Substitutions in an antibody Fv designed against Curtobacterium YjbR

The target is the YjbR protein from Curtobacterium, or possibly one domain of it: MPREITILGPTLVGDAEFRPAAAAVDPGIGLRLVRGGLVGRFTDADGRFVATVQHPRRVRSVTEVRRLLPDLTELPPEAEGGGWWWTDVLVPLHDDAGSVGTALAEAIADHAHAALSTQDGGPR

The starting design is an antibody Fv: VH: QVQLQQSGPRLVRPSQTLSLTCAISGDSIRNSRYIWSWIRQSPSRGLEWLGRTYYFESFRNDYAVSVKSRITVNPDTSRNQFTLQLNSVTPEDTALYYCAREKITPSGDILDYWGQGTLVTVSS VL: QSALTQPASVSGSPGQSITISCTGTSSDDVDIDEASWYQQHPDKAPKVLLYDVSTRPSGVSSRFSGSKSGNTASLTISGLQAEDQADYHCSSSDNDDEIVFGGGTKLTVL

The predicted pose of the binder on its target:
Amino acid sequence: MPREITILGPTLVGDAEFRPAAAAVDPGIGLRLVRGGLVGRFTDADGRFVATVQHPRRVRSVTEVRRLLPDLTELPPEAEGGGWWWTDVLVPLHDDAGSVGTALAEAIADHAHAALSTQDGGPR
Amino acid sequence: QVQLQQSGPRLVRPSQTLSLTCAISGDSIRNSRYIWSWIRQSPSRGLEWLGRTYYFESFRNDYAVSVKSRITVNPDTSRNQFTLQLNSVTPEDTALYYCAREKITPSGDILDYWGQGTLVTVSS
Amino acid sequence: QSALTQPASVSGSPGQSITISCTGTSSDDVDIDEASWYQQHPDKAPKVLLYDVSTRPSGVSSRFSGSKSGNTASLTISGLQAEDQADYHCSSSDNDDEIVFGGGTKLTVL
Repeated sequence: MPREITILGPTLVGDAEFRPAAAAVDPGIGLRLVRGGLVGRFTDADGRFVATVQHPRRVRSVTEVRRLLPDLTELPPEAEGGGWWWTDVLVPLHDDAGSVGTALAEAIADHAHAALSTQDGGPR
Repeated sequence: QVQLQQSGPRLVRPSQTLSLTCAISGDSIRNSRYIWSWIRQSPSRGLEWLGRTYYFESFRNDYAVSVKSRITVNPDTSRNQFTLQLNSVTPEDTALYYCAREKITPSGDILDYWGQGTLVTVSS
Repeated sequence: QSALTQPASVSGSPGQSITISCTGTSSDDVDIDEASWYQQHPDKAPKVLLYDVSTRPSGVSSRFSGSKSGNTASLTISGLQAEDQADYHCSSSDNDDEIVFGGGTKLTVL
């Protein structure tokens, strides 16, 4: 099962967060947007997939966030207008690609002033 | 649990339109985390992905190049279903047709839930 | 015109290990690092066995394993059992984000 990482925070994560995060991890990381931007595929310099990012969605229910992300003891700051931006990141479980993808998710969360939660992959 | 239930005629005459419906239970067609696809299978060509529909800001479609001029996939949110229309069919369109859900993974998509299949024969 | 090439058939005896190969016909068009494997019994829909080359979904036996070398992905079935007799399909995405399937491999358990 892939590692499922949730980035929860005040910022709609996008290119402004992706580019400096990728540069901080490895400047050879590329990003390809597919499905009209619904999905972003990150690759290393060798073309190997290291992470897949799904377009952020808005979540307003504190109860739902607490239920789905129980490992977050402190919730990050809310976005303008209340609630949070929720970004799902999928990372391979095996080999050095998974390590790169995890580092990338951490860098994105840092740049977005967001909290990061890691869970087993499962149906949503 | 997600279930996909197919319906539609089993016999279609050449030059007519093949029309099949896939009803979704246990998930919503508007759920942007999943993509809804049609696939067919024939002895001569094996499994062929035909096209998909998915929701991102509005419903979008991608179609296989081989059928792009003849195919339409229509989502219906009120009935939580999607239809396949394939125009101007010939006997080469005789196949077992499946609908399926695409699940996003770190390096691509997989088809994790499939309908029961509908054998469509194109014959005079 | 599959961009993914599989042997048409393989066979093995109970208890043996067998390997099914899946080779990209053009490395520029299909990336084997995305390889997925489906098992299909007669008159049934395909079922996911592996994705991302080697990742098993929940409920899939550890007898099924995957690997890659160069532009070839491999599915290995260890401890072969009668119920493993089925068709096996590899799959990946092409450069246009379309799903591509191999021609399929019929596994016979002797």

The site is a set of target strands and loops rich in arginine, including Arg32, Arg35, Arg41 and Arg57, with nonpolar surface at Leu38, Phe49 and Leu90 to Pro92. Binder residues carry H: or L: for the heavy or light chain and are numbered sequentially along each chain, while target residues have no prefix. Structures and effects are computed rather than measured, with each effect obtained by comparing predicted interfaces. Each round starts from, and is compared with, the best design so far, called the working design.

In round 1, L:Asp97Trp is predicted to weaken binding greatly. The aspartate, in CDR-L3, rests against Val34 and forms a salt bridge with Arg35. With tryptophan the Fv cannot be placed reliably, plausibly because a bulky neutral ring replaces the charge that pairs with the arginine.

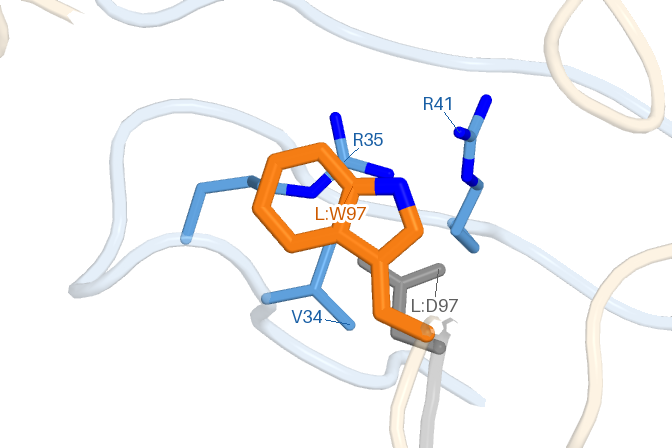
L:Asp97Trp is overlaid on the earlier pose near Val34, Arg35 and Arg41, with the old side chain gray, the new one orange and target residues blue. In every panel, a dashed line is a polar contact in that particular model; some don't hold up in repeat predictions, and the text doesn't count them.

Round 2 makes H:Arg33Thr, and computed binding goes down sharply. This CDR-H1 arginine lies near the like-charged Arg57, but it also pairs with Asp88 and leans on Arg124. The variant has no dependable pose, which suggests that the long cationic side chain contributes more than the repulsion costs.

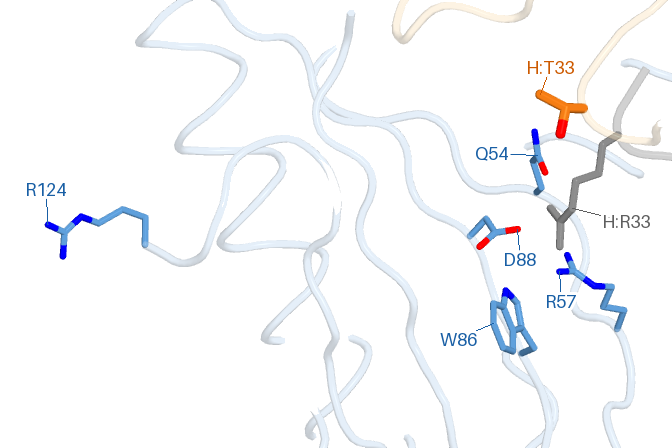
H:Arg33Thr is shown with Gln54, Arg57, Trp86, Asp88 and Arg124.

H:Ser107Ala, in round 3, leaves predicted binding about the same and is not kept. Either residue at this CDR-H3 position lies against Phe49, so the serine hydroxyl seems dispensable. A new backbone hydrogen bond from H:Gly108 to Arg41 brings no clear benefit.

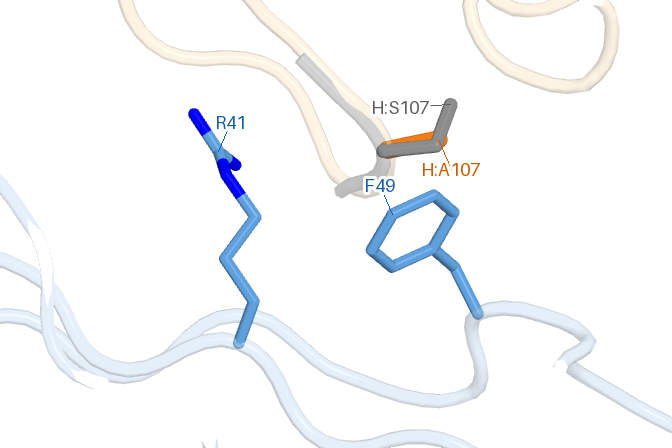
H:Ser107Ala is shown with Arg41 and Phe49.

In round 4, L:Asp97Tyr is strongly disfavored by the calculation. The aspartate's contacts with Val34 and Arg35 give way to a complex too uncertain to interpret. As with tryptophan, a likely cause is the exchange of a small acid for an uncharged aromatic.

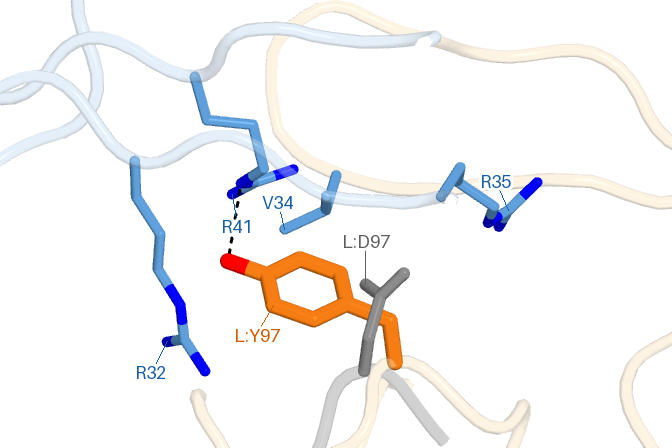
L:Asp97Tyr is shown with Arg32, Val34, Arg35 and Arg41.

Round 5 tries L:Glu34Ala, which is predicted to diminish binding. The CDR-L1 glutamate lies against Phe49, whereas alanine, probably too short, keeps no consistent contact with the target. L:Asp33 now meets Phe49 and the H:Gly108 backbone bonds to Arg41, but these gains evidently do not compensate.

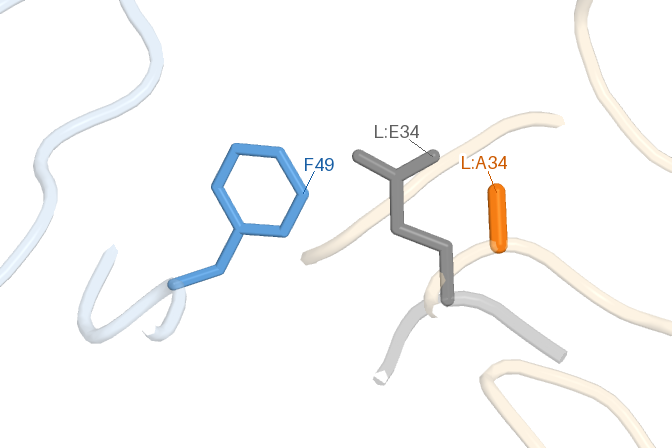
L:Glu34Ala is shown with Phe49.

In round 6, L:Asp33Gln is predicted to improve binding and enters the working design. Both residues at this CDR-L1 position only graze Arg48, so the direct contacts do not explain the result. The benefit may be indirect, since hydrogen bonds appear between L:Ser54 and His94 and between the H:Gly108 backbone and Arg41, although the latter also arises in rounds 3 and 5 without an overall gain.

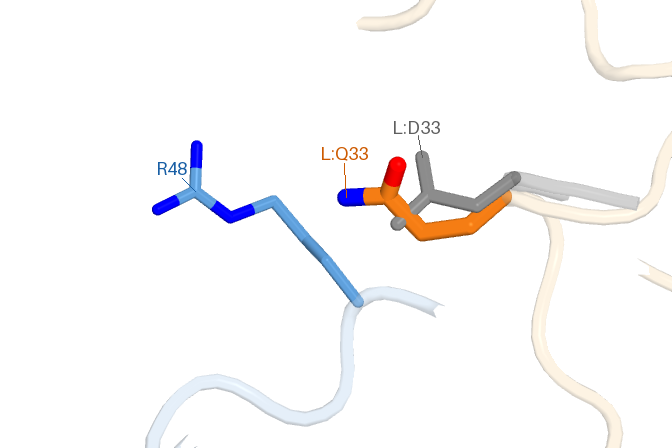
L:Asp33Gln is shown with Arg48.

Round 7 combines H:Ile35Pro/H:Phe56His/H:Pro106Ala/H:Ser107Gln, and computed binding goes up, so all four are carried forward. H:Pro35 in CDR-H1, like the isoleucine before it, hardly reaches Arg35. In CDR-H2, H:His56 preserves the phenylalanine's packing against Leu38 and His55, and its polar ring adds a hydrogen bond to the Gly36 backbone. In CDR-H3, H:Ala106 gives up the proline's contact with Pro2 but retains Leu90, Val91 and Pro92, along with the backbone hydrogen bond to Thr52. The longer H:Gln107 still lies on Phe49, now reaches Pro92, and hydrogen-bonds to His94 and the Phe49 backbone.

Elsewhere L:Gln33 settles against Phe49, while H:Arg33 loses a salt bridge with Glu4, H:Arg60 leaves Leu38 and H:Ile104 leaves Leu90. The added hydrogen bonds may outweigh these losses, but no single substitution can be given the credit.

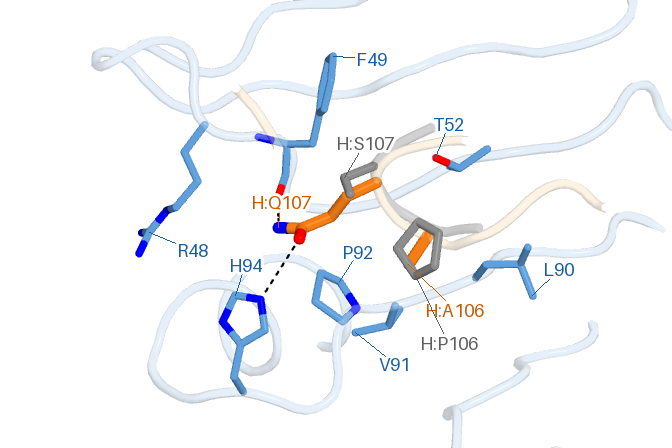
H:Pro106Ala/H:Ser107Gln is shown with Arg48, Phe49, Thr52, Leu90, Val91, Pro92 and His94.

With H:Arg60Asn in round 8, computed binding holds steady and the working design is unchanged. The CDR-H2 arginine only brushes Arg35 and Gly36, and asparagine makes no lasting contact, as might be expected at the edge of the interface.

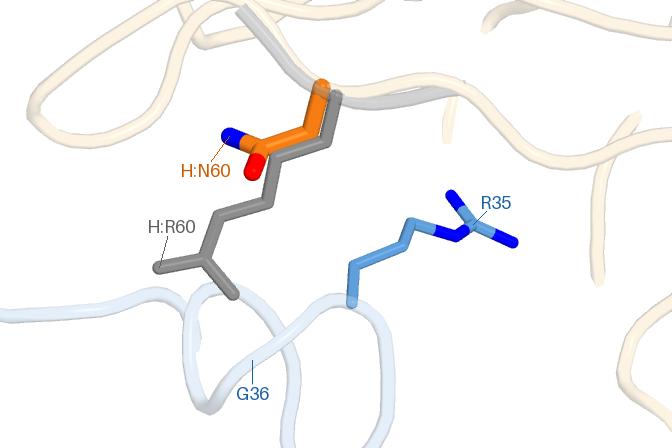
H:Arg60Asn is shown with Arg35 and Gly36.

Round 9 combines H:Thr105Val/H:Gly108Val/L:Tyr51Phe/L:Asn95Asp, which is predicted to impair binding severely. In CDR-H3, H:Thr105 and H:Gly108 each make a backbone hydrogen bond to Arg41, and neither valine does. The framework residue L:Phe51 rests on Met1, where tyrosine only skimmed Pro2, and L:Asp95 in CDR-L3 loses the asparagine's backbone hydrogen bond to Arg32.

The unchanged H:Ala106 also leaves Leu90, Val91 and Pro92 for Phe49 and Arg41, and H:Arg52 comes against Arg35. Branched side chains, especially in place of a flexible glycine, may reshape CDR-H3, though neither valine is tested alone.

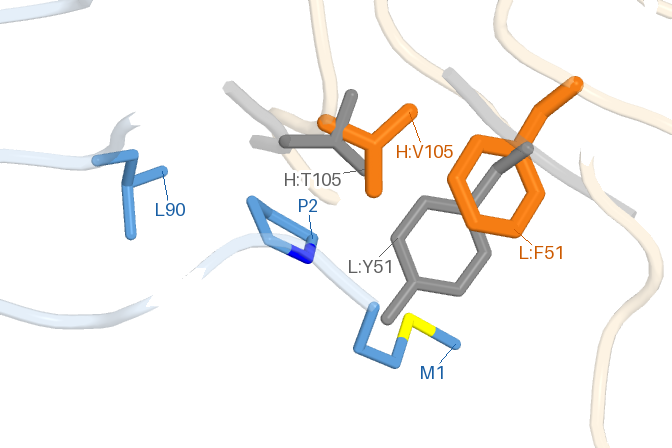
H:Thr105Val/L:Tyr51Phe is shown with Met1, Pro2 and Leu90.

H:Ile104Val, in round 10, is predicted to strengthen binding and joins the working design. At this CDR-H3 position isoleucine touches Val39, whereas valine sits against Thr52. Valine is still branched and nonpolar but one carbon smaller, which may let the loop fit the target strands more comfortably.

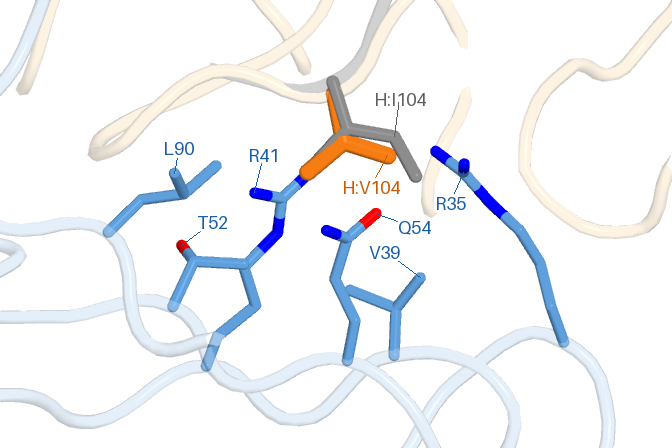
H:Ile104Val is shown with Arg35, Val39, Arg41, Thr52, Gln54 and Leu90.

Round 11 makes L:Asn95Asp alone, with no appreciable change in predicted binding, and asparagine stays. Both residues make the backbone hydrogen bond to Arg32, and the added charge yields no salt bridge. This substitution by itself is therefore unlikely to explain round 9.

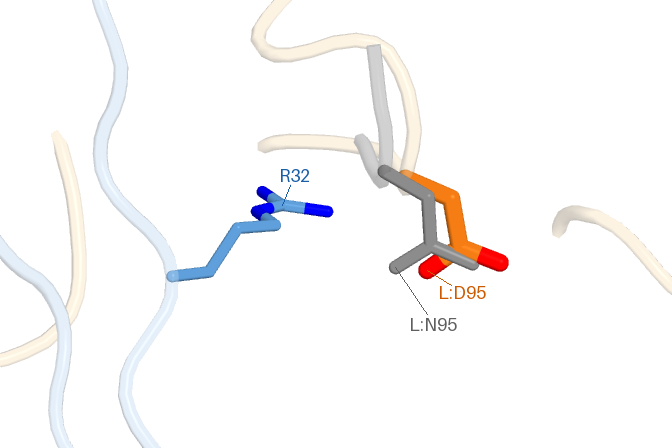
L:Asn95Asp is shown with Arg32.

In round 12, L:Asn95Ser is neither favored nor disfavored by the calculation and is set aside. The hydrogen bond to Arg32 fades to a slight contact, while H:Tyr54 picks up Leu38. Either that bond matters little or the new packing offsets its loss.

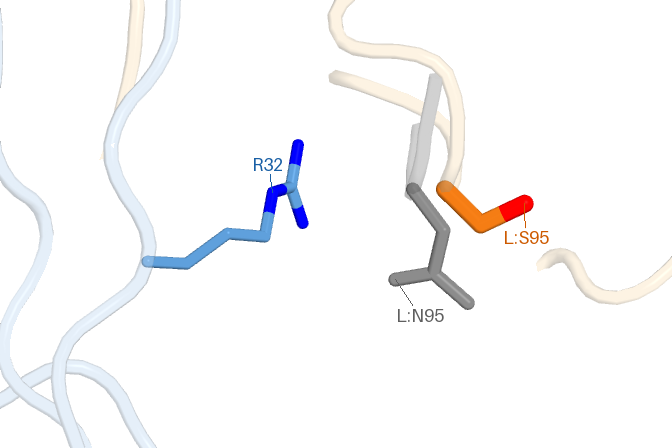
L:Asn95Ser is shown with Arg32.

Round 13 combines H:Glu102Arg/H:Gly108His/L:Tyr51Leu/L:Asp94Ser, and computed binding goes down steeply. In the working design, H:Glu102 of CDR-H3 and L:Asp94 of CDR-L3 just reach Arg35 and Arg32 respectively, the H:Gly108 backbone bonds to Arg41, and L:Tyr51 rests on Pro2. The variant gives no trustworthy pose to compare. Removing two acids and adding an arginine probably suits this basic surface poorly, and histidine may crowd the loop, but the effects cannot be separated.

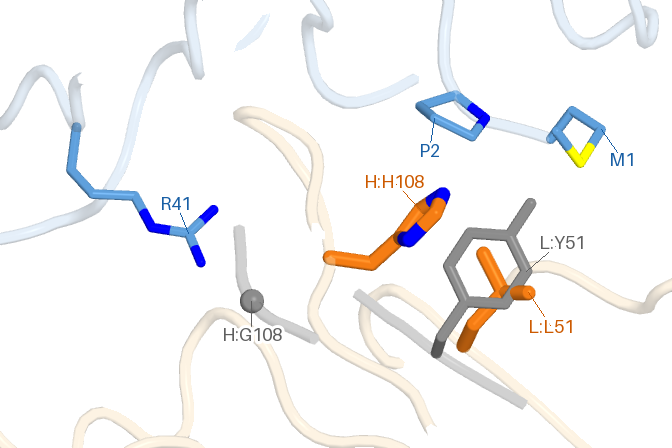
L:Tyr51Leu/H:Gly108His is overlaid on the earlier pose near Met1, Pro2 and Arg41.

H:His56Tyr, in round 14, makes little difference to predicted binding, so histidine remains. Both rings lie against Gly36, Leu38 and His55. Tyrosine trades the hydrogen bond to the Gly36 backbone for one to His55 and also touches Gly37, while H:Ser32 loses Leu38, in what appears to be an even exchange.

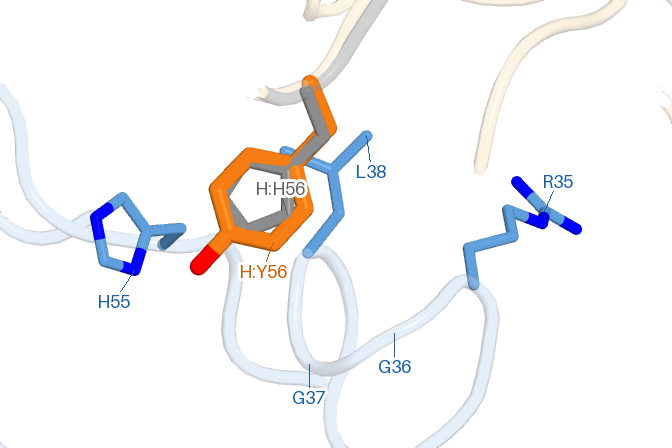
H:His56Tyr is shown with Arg35, Gly36, Gly37, Leu38 and His55.

Round 15 applies L:Asp97Tyr to the current working design, where it is predicted to weaken binding and is not kept. The drop is smaller than in round 4, and this time the contacts can be read. Tyrosine still touches Val34, but the Arg35 salt bridge is gone and L:Glu34 loses Phe49. This supports the inference that packing alone cannot replace the aspartate's charge.

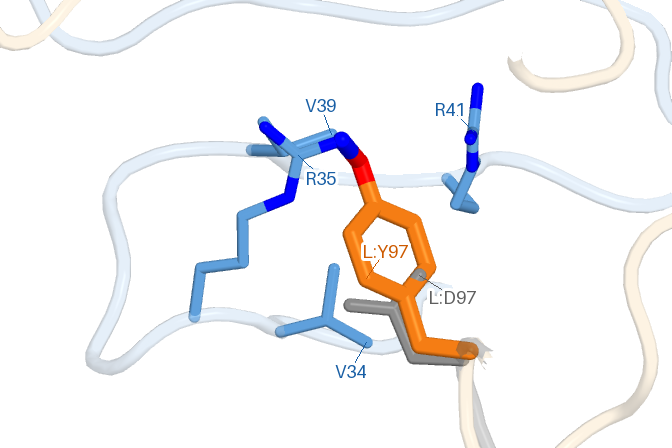
L:Asp97Tyr is shown with Val34, Arg35, Val39 and Arg41.

The best design overall is the working design from round 10, which carries H:Ile35Pro/H:Phe56His/H:Ile104Val/H:Pro106Ala/H:Ser107Gln/L:Asp33Gln. Its interface is modelled with confidence, and it is predicted to bind far better than the starting design.

Its sequence is: VH: QVQLQQSGPRLVRPSQTLSLTCAISGDSIRNSRYPWSWIRQSPSRGLEWLGRTYYHESFRNDYAVSVKSRITVNPDTSRNQFTLQLNSVTPEDTALYYCAREKVTAQGDILDYWGQGTLVTVSS VL: QSALTQPASVSGSPGQSITISCTGTSSDDVDIQEASWYQQHPDKAPKVLLYDVSTRPSGVSSRFSGSKSGNTASLTISGLQAEDQADYHCSSSDNDDEIVFGGGTKLTVL

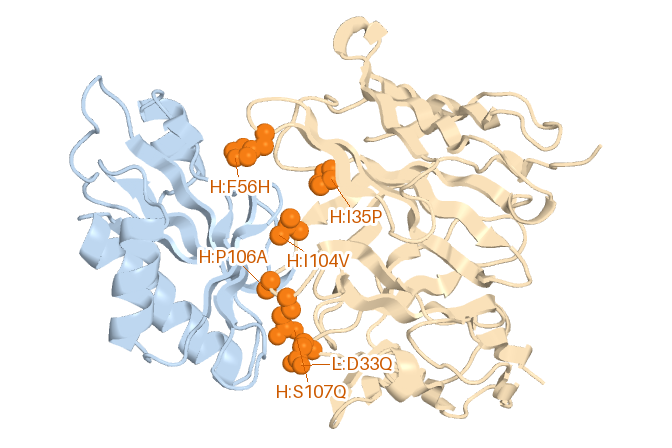
The whole final complex is shown with the target pale blue, the binder pale orange and the side chains that differ from the start as orange spheres.

Against this target, the predictions favor a binder that keeps its charge pairs, with a small acid at L:97 facing Arg35 and arginine at H:33 facing Asp88. H:Asp109 also pairs with Arg35 and Arg41, though it is never varied. CDR-H3 carries much of the modelled interface, bonding through its backbone to Arg41 and Thr52 and covering Leu90 to Pro92. Its favored form has a compact nonpolar valine at H:104 and retains H:Thr105 and H:Gly108, while H:Ala106 and H:Gln107 are supported only as part of a group. Beside Phe49, the calculation prefers glutamine to aspartate at L:33 and glutamate to alanine at L:34, the longer side chain in each case. Either histidine or tyrosine serves at H:56 against Leu38 and His55, and H:60 and L:95 tolerate the polar replacements tried singly.

The predictions argue against neutral aromatics at L:97 and against shortening H:Arg33 or L:Glu34. Less certainly, because the evidence comes from combined substitutions, they also argue against added bulk at H:108 and against making the binder more positive near the target's arginines.